Variants of a minibinder against an HTH tetR-type domain-containing protein

Target, an HTH tetR-type domain-containing protein: MLIDAAIELCDRQGFEQTTVDQIAALADVSPRTFSRYFATKDAVVLAFIDEVVELVADELAGQPPDTSDLEAVYRAHVQAFAKTKTAPPSRLTADRLLASARILTSSTTLMHAAAEFRQDAVNAVLAKRMGVVGDDPRLKLTAAVWGSIIMTALAQLGSSIDWDTMTVDEIIAAVDTTYAEFLVVTAGVRQPA

Starting binder: MSAIERSARRVVERDDAFARFFLFFFLFDLLLWGAGDDEYEEVRALMHLFVRLIEEHERRKRR

Predicted structure:
């Protein structure tokens, strides 16, 4: 598959050193066939970001309606990451997820492209779940709280990240630990009188 | 230039691996939640600034 071939080559030799011809050859297609599916080398690599976002959105859509919105977001992420561990090669696997993170963090060209990538699948599912519009302050607050949880979890991993040896289980464990601490620090919060 | 740009430059010069890591997780947050939010457009601009500073730093290291 073109996405798989692109990830393998970019992870092995670097994004800038990988050509469309090399990707097409590994995927056993012509460069002209490549062009029919993707406008640029960037687009192929960024397609994995869309896969990650869609997997999280699908998990969120499946959360029970009586689960709080923040817990639903937490569970969706953990379940999405866990699914990559047993995914068949035709889906987002743990190896592809981790290779994609290595590729993205190694290339400023990809970071620029990723900053302009627009995807609202998770936002749309959460908005529907909450019964609000996508820019509603409650949705924004839920997203901001989750962002703080995920950033804290990944910062615990992050100051000496070894992408070559990191596992999805380590990511899940950091997220689980941080979410548990969030529940501890918020346990005493009460409504004002 | 701005105080924000000067601070970003110092971070990149000290530890560009940390700067890339920080940007990766801000990108992830942006990708999940940022559709249509004016506040996230400012975050996008800041991210482009950081990436540009990393590019300048990498060019200097190669020279």
């Amino acid at each position: 598959m073109l996405i798989d071939a692109a990830i393998e080559l970019c992870d092995r030799q670097g994004f800038e050193q990988t050509t469309v011809d090399q990707i097409a050859a590994l995927a056993d297609v012509s460069p002209r066939t490549f062009s029919r599916y993707f406008a640029t080398k960037d687009a192929v690599v960024l397609a994995f970001i869309d896969e990650v976002v869609e997997l999280v959105a699908d998990e969120l859509a499946g959360q029970p309606p009586d689960t709080s919105d923040l817990e639903a977001v937490y569970r969706a992420h953990v379940q999405a990451f866990a699914k990559t561990k047993t995914a068949p090669p035709s889906r987002l696997t743990a190896d592809r997820l981790l290779a994609s993170a290595r590729i993205l963090t190694s290339s400023t060209t990809l970071m620029h492209a990723a900053a302009e990538f627009r995807q609202d699948a998770v936002n749309a599912v959460l908005a529907k779940r909450m019964g609000v519009v996508g820019d509603d302050p409650r949705l924004k607050l839920t997203a901001a709280v989750w962002g703080s949880i995920i950033m804290t979890a990944l910062a615990q991993l992050g100051s000496s990240i070894d992408w070559d040896t990191m596992t999805v289980d380590e990511i899940i464990a950091a997220v689980d630990t941080t979410y548990a601490e969030f529940l501890v620090v918020t346990a005493g919060v009460r409504q004002p009188a | 230039m701005s105080a924000i740009e000067r601070s970003a430059r110092r971070v990149v010069e000290r530890d560009d691996a940390f700067a890339r890591f920080f940007l990766f997780f801000f990108l992830f947050d942006l990708l999940l939640w940022g559709a249509g939010d004016d506040e996230y457009e400012e975050v996008r601009a800041l991210m482009h600034l950081f990436v540009r500073l990393i590019e300048e730093h990498e060019r200097r290291k190669r020279r």

Every structure and every effect on binding described here comes from computation, not from experiment.

1. Our calculations indicate that p.Leu32Ala is neutral toward complex formation. Leu32, in the binder's second helix, rests against target Val122, whereas alanine only grazes target Gln119. New polar contacts elsewhere may offset the lost packing. The starting binder remains the best design so far.

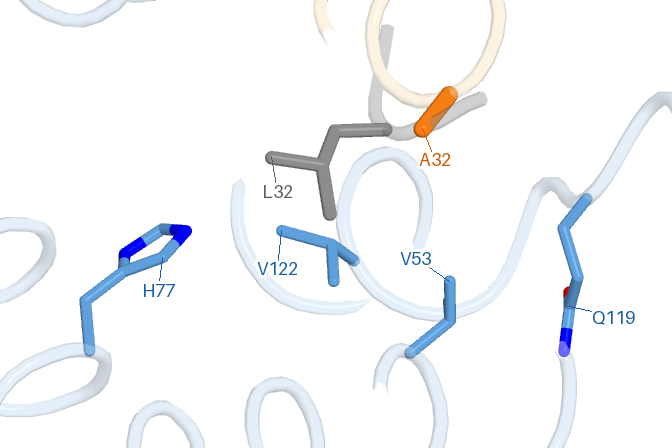
The p.Leu32Ala edit, with the old side chain in gray, the new one in orange, and target Val53, His77, Gln119 and Val122 in blue. Only one of the repeated predictions is pictured each time, with dashes for its possible hydrogen bonds; some don't hold up in repeat predictions, and the text doesn't count them.

2. The p.His48Asp variant is predicted to lose affinity. His48, in the binder's third helix, hydrogen-bonds to target His112 and Glu116 and lies against Ala115. The candidate has no reliable modelled placement, but a shorter, negative side chain near target Glu116 is plausibly a poor substitute. Histidine stays.

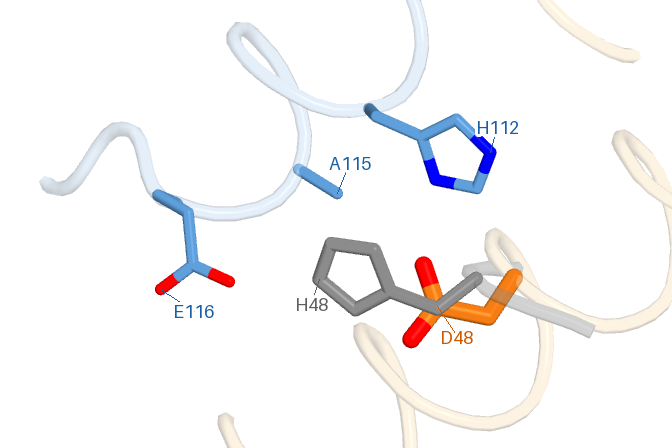
The p.His48Asp edit beside target His112, Ala115 and Glu116.

3. For p.Glu41Thr, predicted binding persists essentially unchanged. Neither residue makes a lasting contact with the target from this third-helix position, which probably explains why its charge is dispensable. The edit is not carried forward.

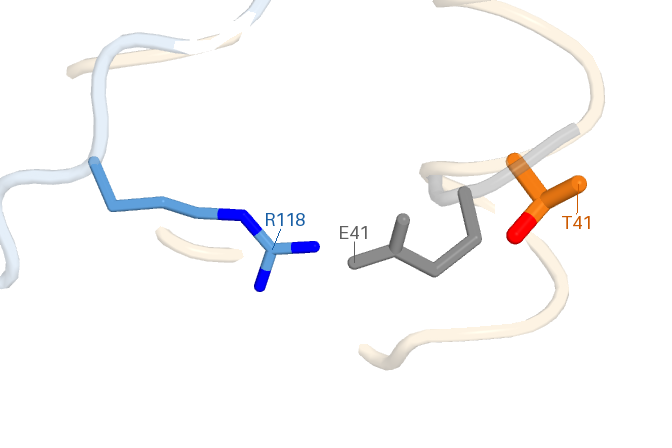
The p.Glu41Thr edit with target Arg118.

4. Calculations indicate that p.His48Thr disfavors complex formation, and the candidate's position on the target is uncertain. Threonine can form hydrogen bonds, but is probably too short to bridge target His112 and Glu116 as histidine does. Since it is uncharged, repulsion alone seems not to explain the losses at this position.

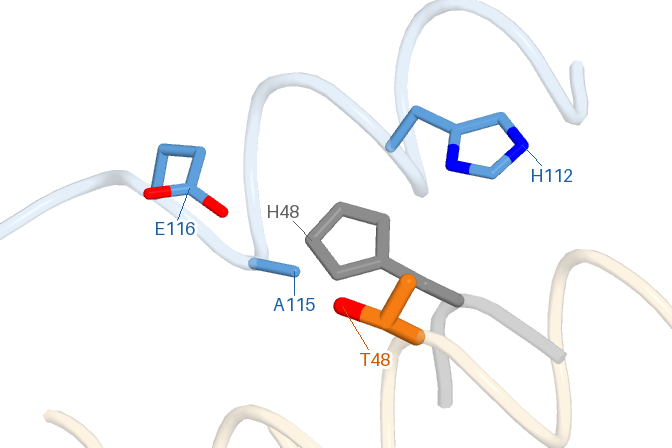
The p.His48Thr edit beside target His112, Ala115 and Glu116.

5. The p.Phe25Arg variant is expected to lose much of its affinity. Binder Phe25, in the second helix, meets the nonpolar side chains of target Met151 and Leu154. No dependable arrangement emerges with arginine, whose charge would presumably be costly to bury there. Phenylalanine is retained.

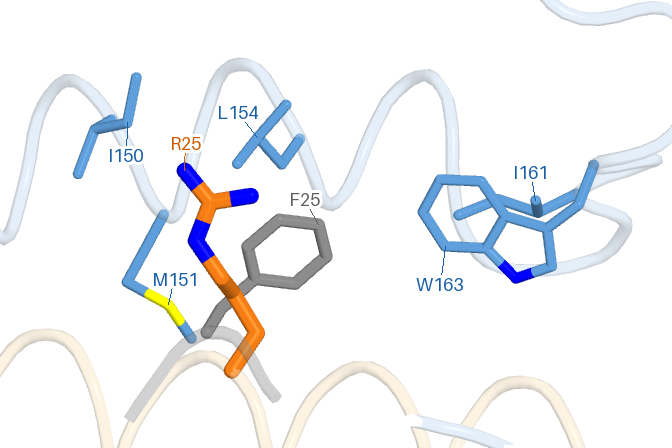
The p.Phe25Arg variant laid onto the earlier design's pose, with target Ile150, Met151, Leu154, Ile161 and Trp163.

6. For p.Ala17Pro, predicted binding improves. Neither residue holds a contact with the target, so the effect appears indirect: proline restricts the backbone and may help set the beginning of the second helix. Elsewhere, binder Leu32 gains packing against target Phe117, and the backbone of binder Trp33 hydrogen-bonds to target Asn123. A salt bridge also joins binder Glu39 to target Lys140, but it appears in both neutral candidates too. This becomes the best design so far.

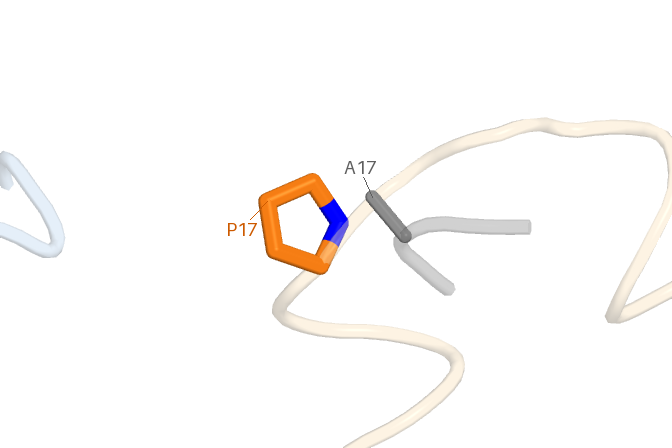
The p.Ala17Pro edit, with no target residue near enough to be drawn.

7. Our calculations indicate that p.Glu55Arg disfavors complex formation relative to the Pro17 design. Binder Glu55, in the third helix, hydrogen-bonds to target Thr108 and His112. The candidate cannot be placed with confidence, but arginine, a hydrogen-bond donor, is unlikely to replace a carboxylate acceptor. The edit is dropped.

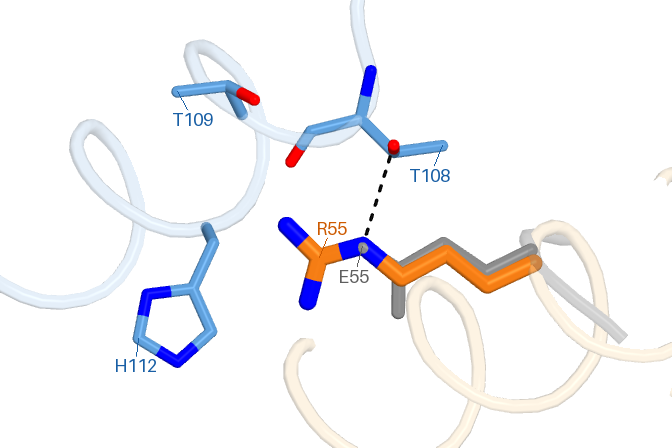
The p.Glu55Arg edit near target Thr108, Thr109 and His112.

8. The p.Arg44His variant is predicted to lose affinity. From the third helix, binder Arg44 hydrogen-bonds to the backbone of target Ala115, despite the nearby positive charge of target Arg118. Histidine instead bonds to and leans on target Glu116, while binder His48 loses its packing against that residue. The new contact may thus come at a neighbor's expense, and arginine stays.

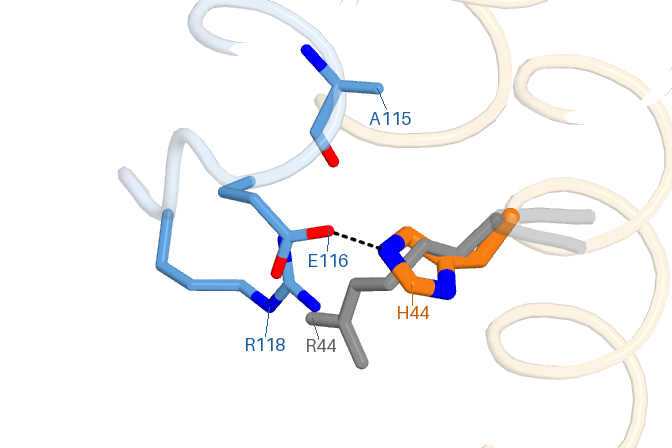
The p.Arg44His edit with target Ala115, Glu116 and Arg118.

9. For p.Phe24Gly, computed binding deteriorates sharply. In the best design so far, the Phe24 ring covers target Leu104, Met111 and Ala114. Glycine removes that nonpolar surface and may also loosen the second helix. The candidate finds no well-defined bound position and is set aside.

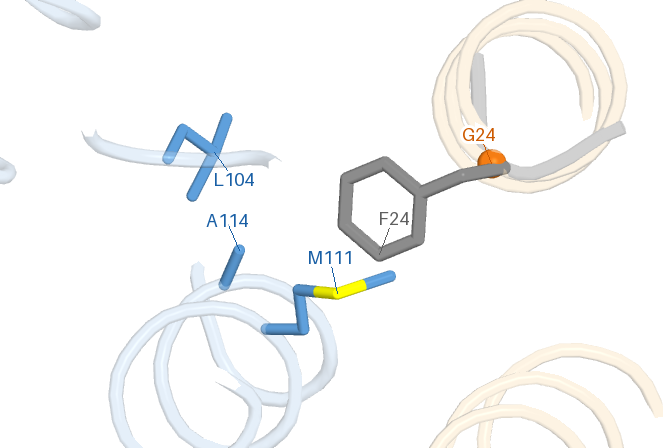
The p.Phe24Gly variant laid onto the earlier design's pose, with target Leu104, Met111 and Ala114.

10. Calculations indicate that p.Val51Tyr strongly disfavors complex formation. Binder Val51, in the third helix, nestles among target Thr108, Met111 and His112. The tyrosine complex is too uncertain to interpret, though a large ring probably overfills a space suited to valine. Valine is kept.

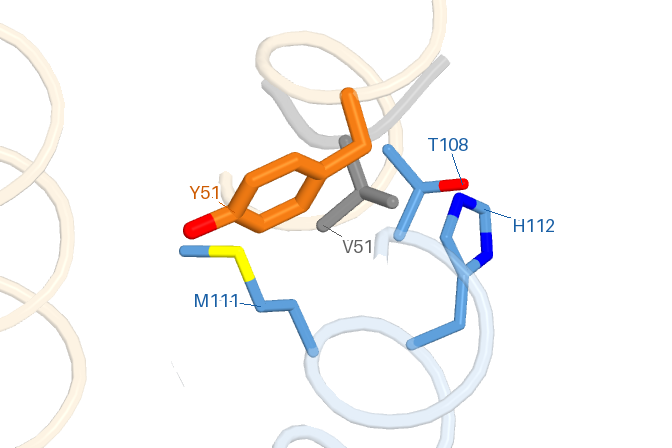
The p.Val51Tyr edit among target Thr108, Met111 and His112.

11. The p.Phe28Leu variant is expected to gain affinity. Binder Phe28, in the second helix, contacts target Ile49, Ala114 and Phe117, whereas leucine only brushes Ala114. Meanwhile, binder Phe25 gains packing against target Ala101 and Thr105, and binder Trp33 against target Trp146. Binder Arg44 gives up its bond to target Ala115 but escapes the like charge of Arg118. A smaller nonpolar residue may let the surrounding interface seat better. Leu28 joins Pro17 in the best design so far.

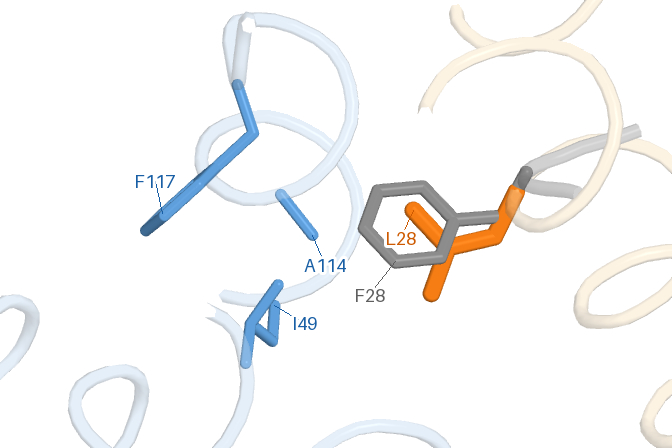
The p.Phe28Leu edit facing target Ile49, Ala114 and Phe117.

12. For p.Val51Phe, predicted binding deteriorates greatly, and no trustworthy placement results. Phenylalanine lacks tyrosine's hydroxyl yet also fares badly, which points to ring bulk as the likely difficulty beside target Thr108, Met111 and His112. The edit is not kept.

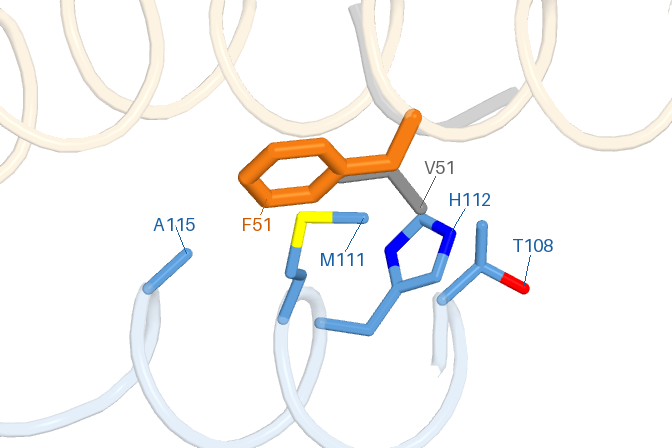
The p.Val51Phe edit among target Thr108, Met111, His112 and Ala115.

13. Our calculations indicate that p.Gly34Val favors complex formation. Gly34, in the loop between the binder's second and third helices, lightly touches target Asn123, while valine has no persistent partner. Its neighbors gain instead: binder Trp33 packs against target Asn123, and binder Ala35 meets target Gly134 and uses its backbone to hydrogen-bond to target Arg118. Valine may restrict the loop to a useful shape. The edit is added to the best design so far.

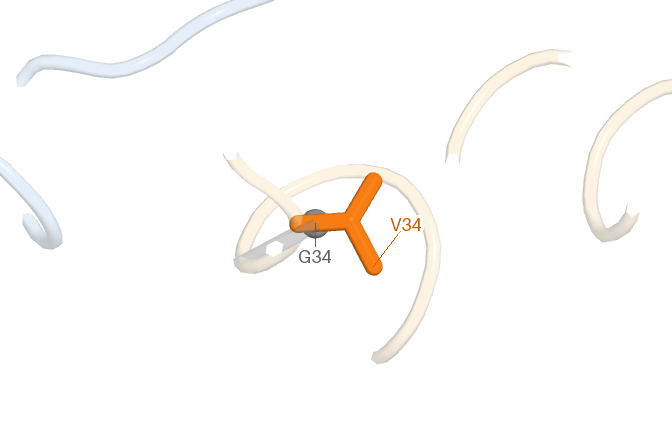
The p.Gly34Val edit, with no target residue close enough to show.

14. The p.Val51Asn variant is predicted to suffer a large loss of affinity. Asparagine still contacts target Met111 and His112 and adds a hydrogen bond to the Met111 backbone, but lacks valine's packing against target Thr108. That bond probably cannot repay the cost of stripping water from the amide. Valine again stays.

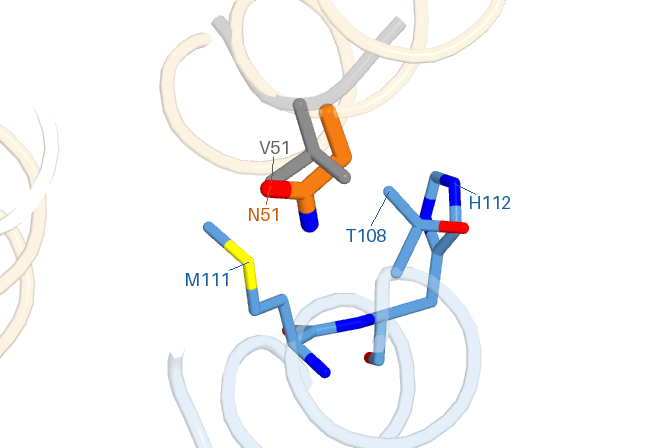
The p.Val51Asn edit among target Thr108, Met111 and His112.

15. For p.His48Tyr, modelled binding deteriorates severely. Histidine's bonds to target His112 and Glu116 disappear, tyrosine finds no stable partner, and the binder shifts on the target. Binder Phe22, Phe26 and Leu31 lose their respective contacts with target Leu154, Gly147 and Ala115. The larger ring seemingly does not fit the original arrangement, and the edit is dropped.

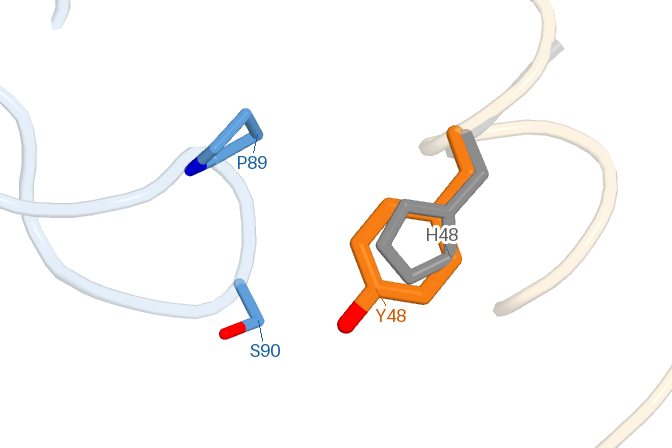
The p.His48Tyr edit, with the old binder laid onto the new pose and target Pro89 and Ser90 drawn.

16. Calculations indicate that p.His48Ser strongly disfavors complex formation. Serine only skims target His112 and Ala115 and makes neither of histidine's hydrogen bonds. Together with aspartate, threonine and tyrosine, it suggests that this site needs histidine's particular combination of reach, size and polarity. Histidine is retained.

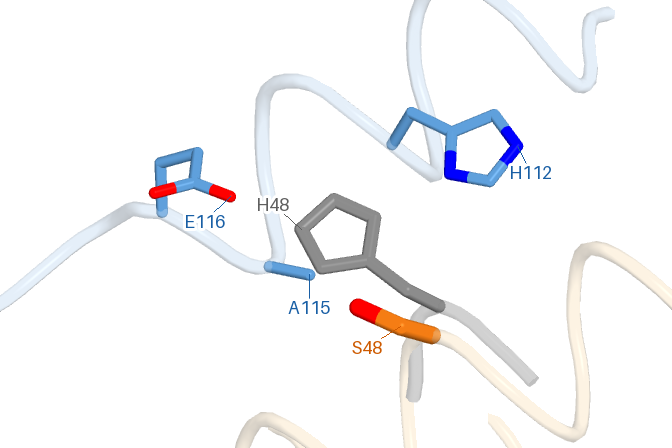
The p.His48Ser edit beside target His112, Ala115 and Glu116.

17. The p.Leu28Arg variant is expected to lose a great deal of affinity. Binder Leu28 has only glancing contact with target Ile49 and Ala114, but these nonpolar neighbors offer nothing to stabilize a charge. No reliable complex is modelled with arginine, which is probably too long and polar here. Leucine stays.

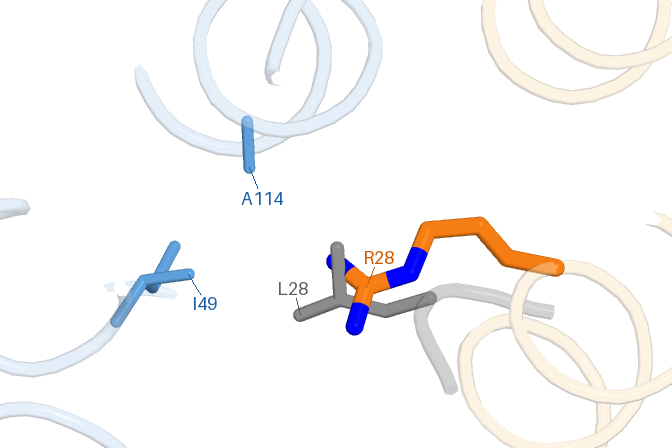
The p.Leu28Arg variant laid onto the earlier design's pose, with target Ile49 and Ala114.

The best design overall is candidate 13, p.Ala17Pro/p.Phe28Leu/p.Gly34Val. Its interface is modelled with confidence, and it is predicted to bind far better than the starting binder.

Final sequence: MSAIERSARRVVERDDPFARFFLFFFLLDLLLWVAGDDEYEEVRALMHLFVRLIEEHERRKRR

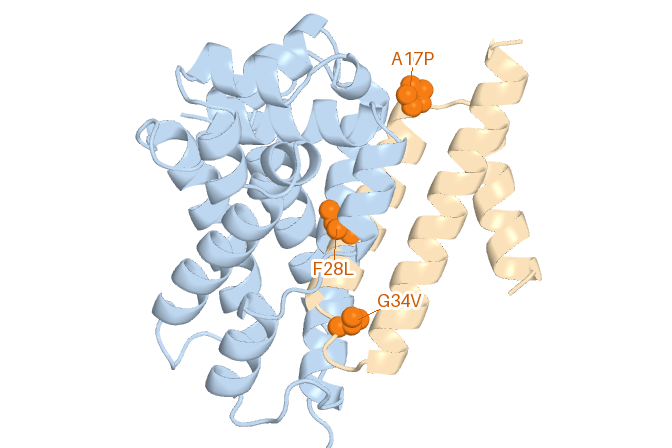
The whole final complex, with the target in pale blue, the binder in pale orange, and the side chains that differ from the start as orange spheres.

The predictions favor a binder with a broad nonpolar face on its second helix. Binder Phe24 and Phe25 cover the target helix around Leu104, and the replacement tried at each is very costly. Binder Phe18, Phe21, Phe22 and Phe26 extend this face along the target from Gly147 to Trp163, while binder Trp33 sits among target Val73, Val122, Asn123, Leu126 and Ala143, although no edit tests these positions. Leucine is preferred to phenylalanine at binder position 28, and proline at 17 and valine at 34 appear to help indirectly.

On the third helix, the predictions favor a compact nonpolar valine at 51, flanked by His48 and Glu55, which between them hydrogen-bond to target Thr108, His112 and Glu116. Arginine is preferred to histidine at binder position 44, where it forms a salt bridge with target Glu116 in the final model. The changes to avoid in the binder are glycine at 24, arginine at 25, 28 or 55, an aromatic ring or polar amide at 51, and shorter or bulkier substitutes for His48.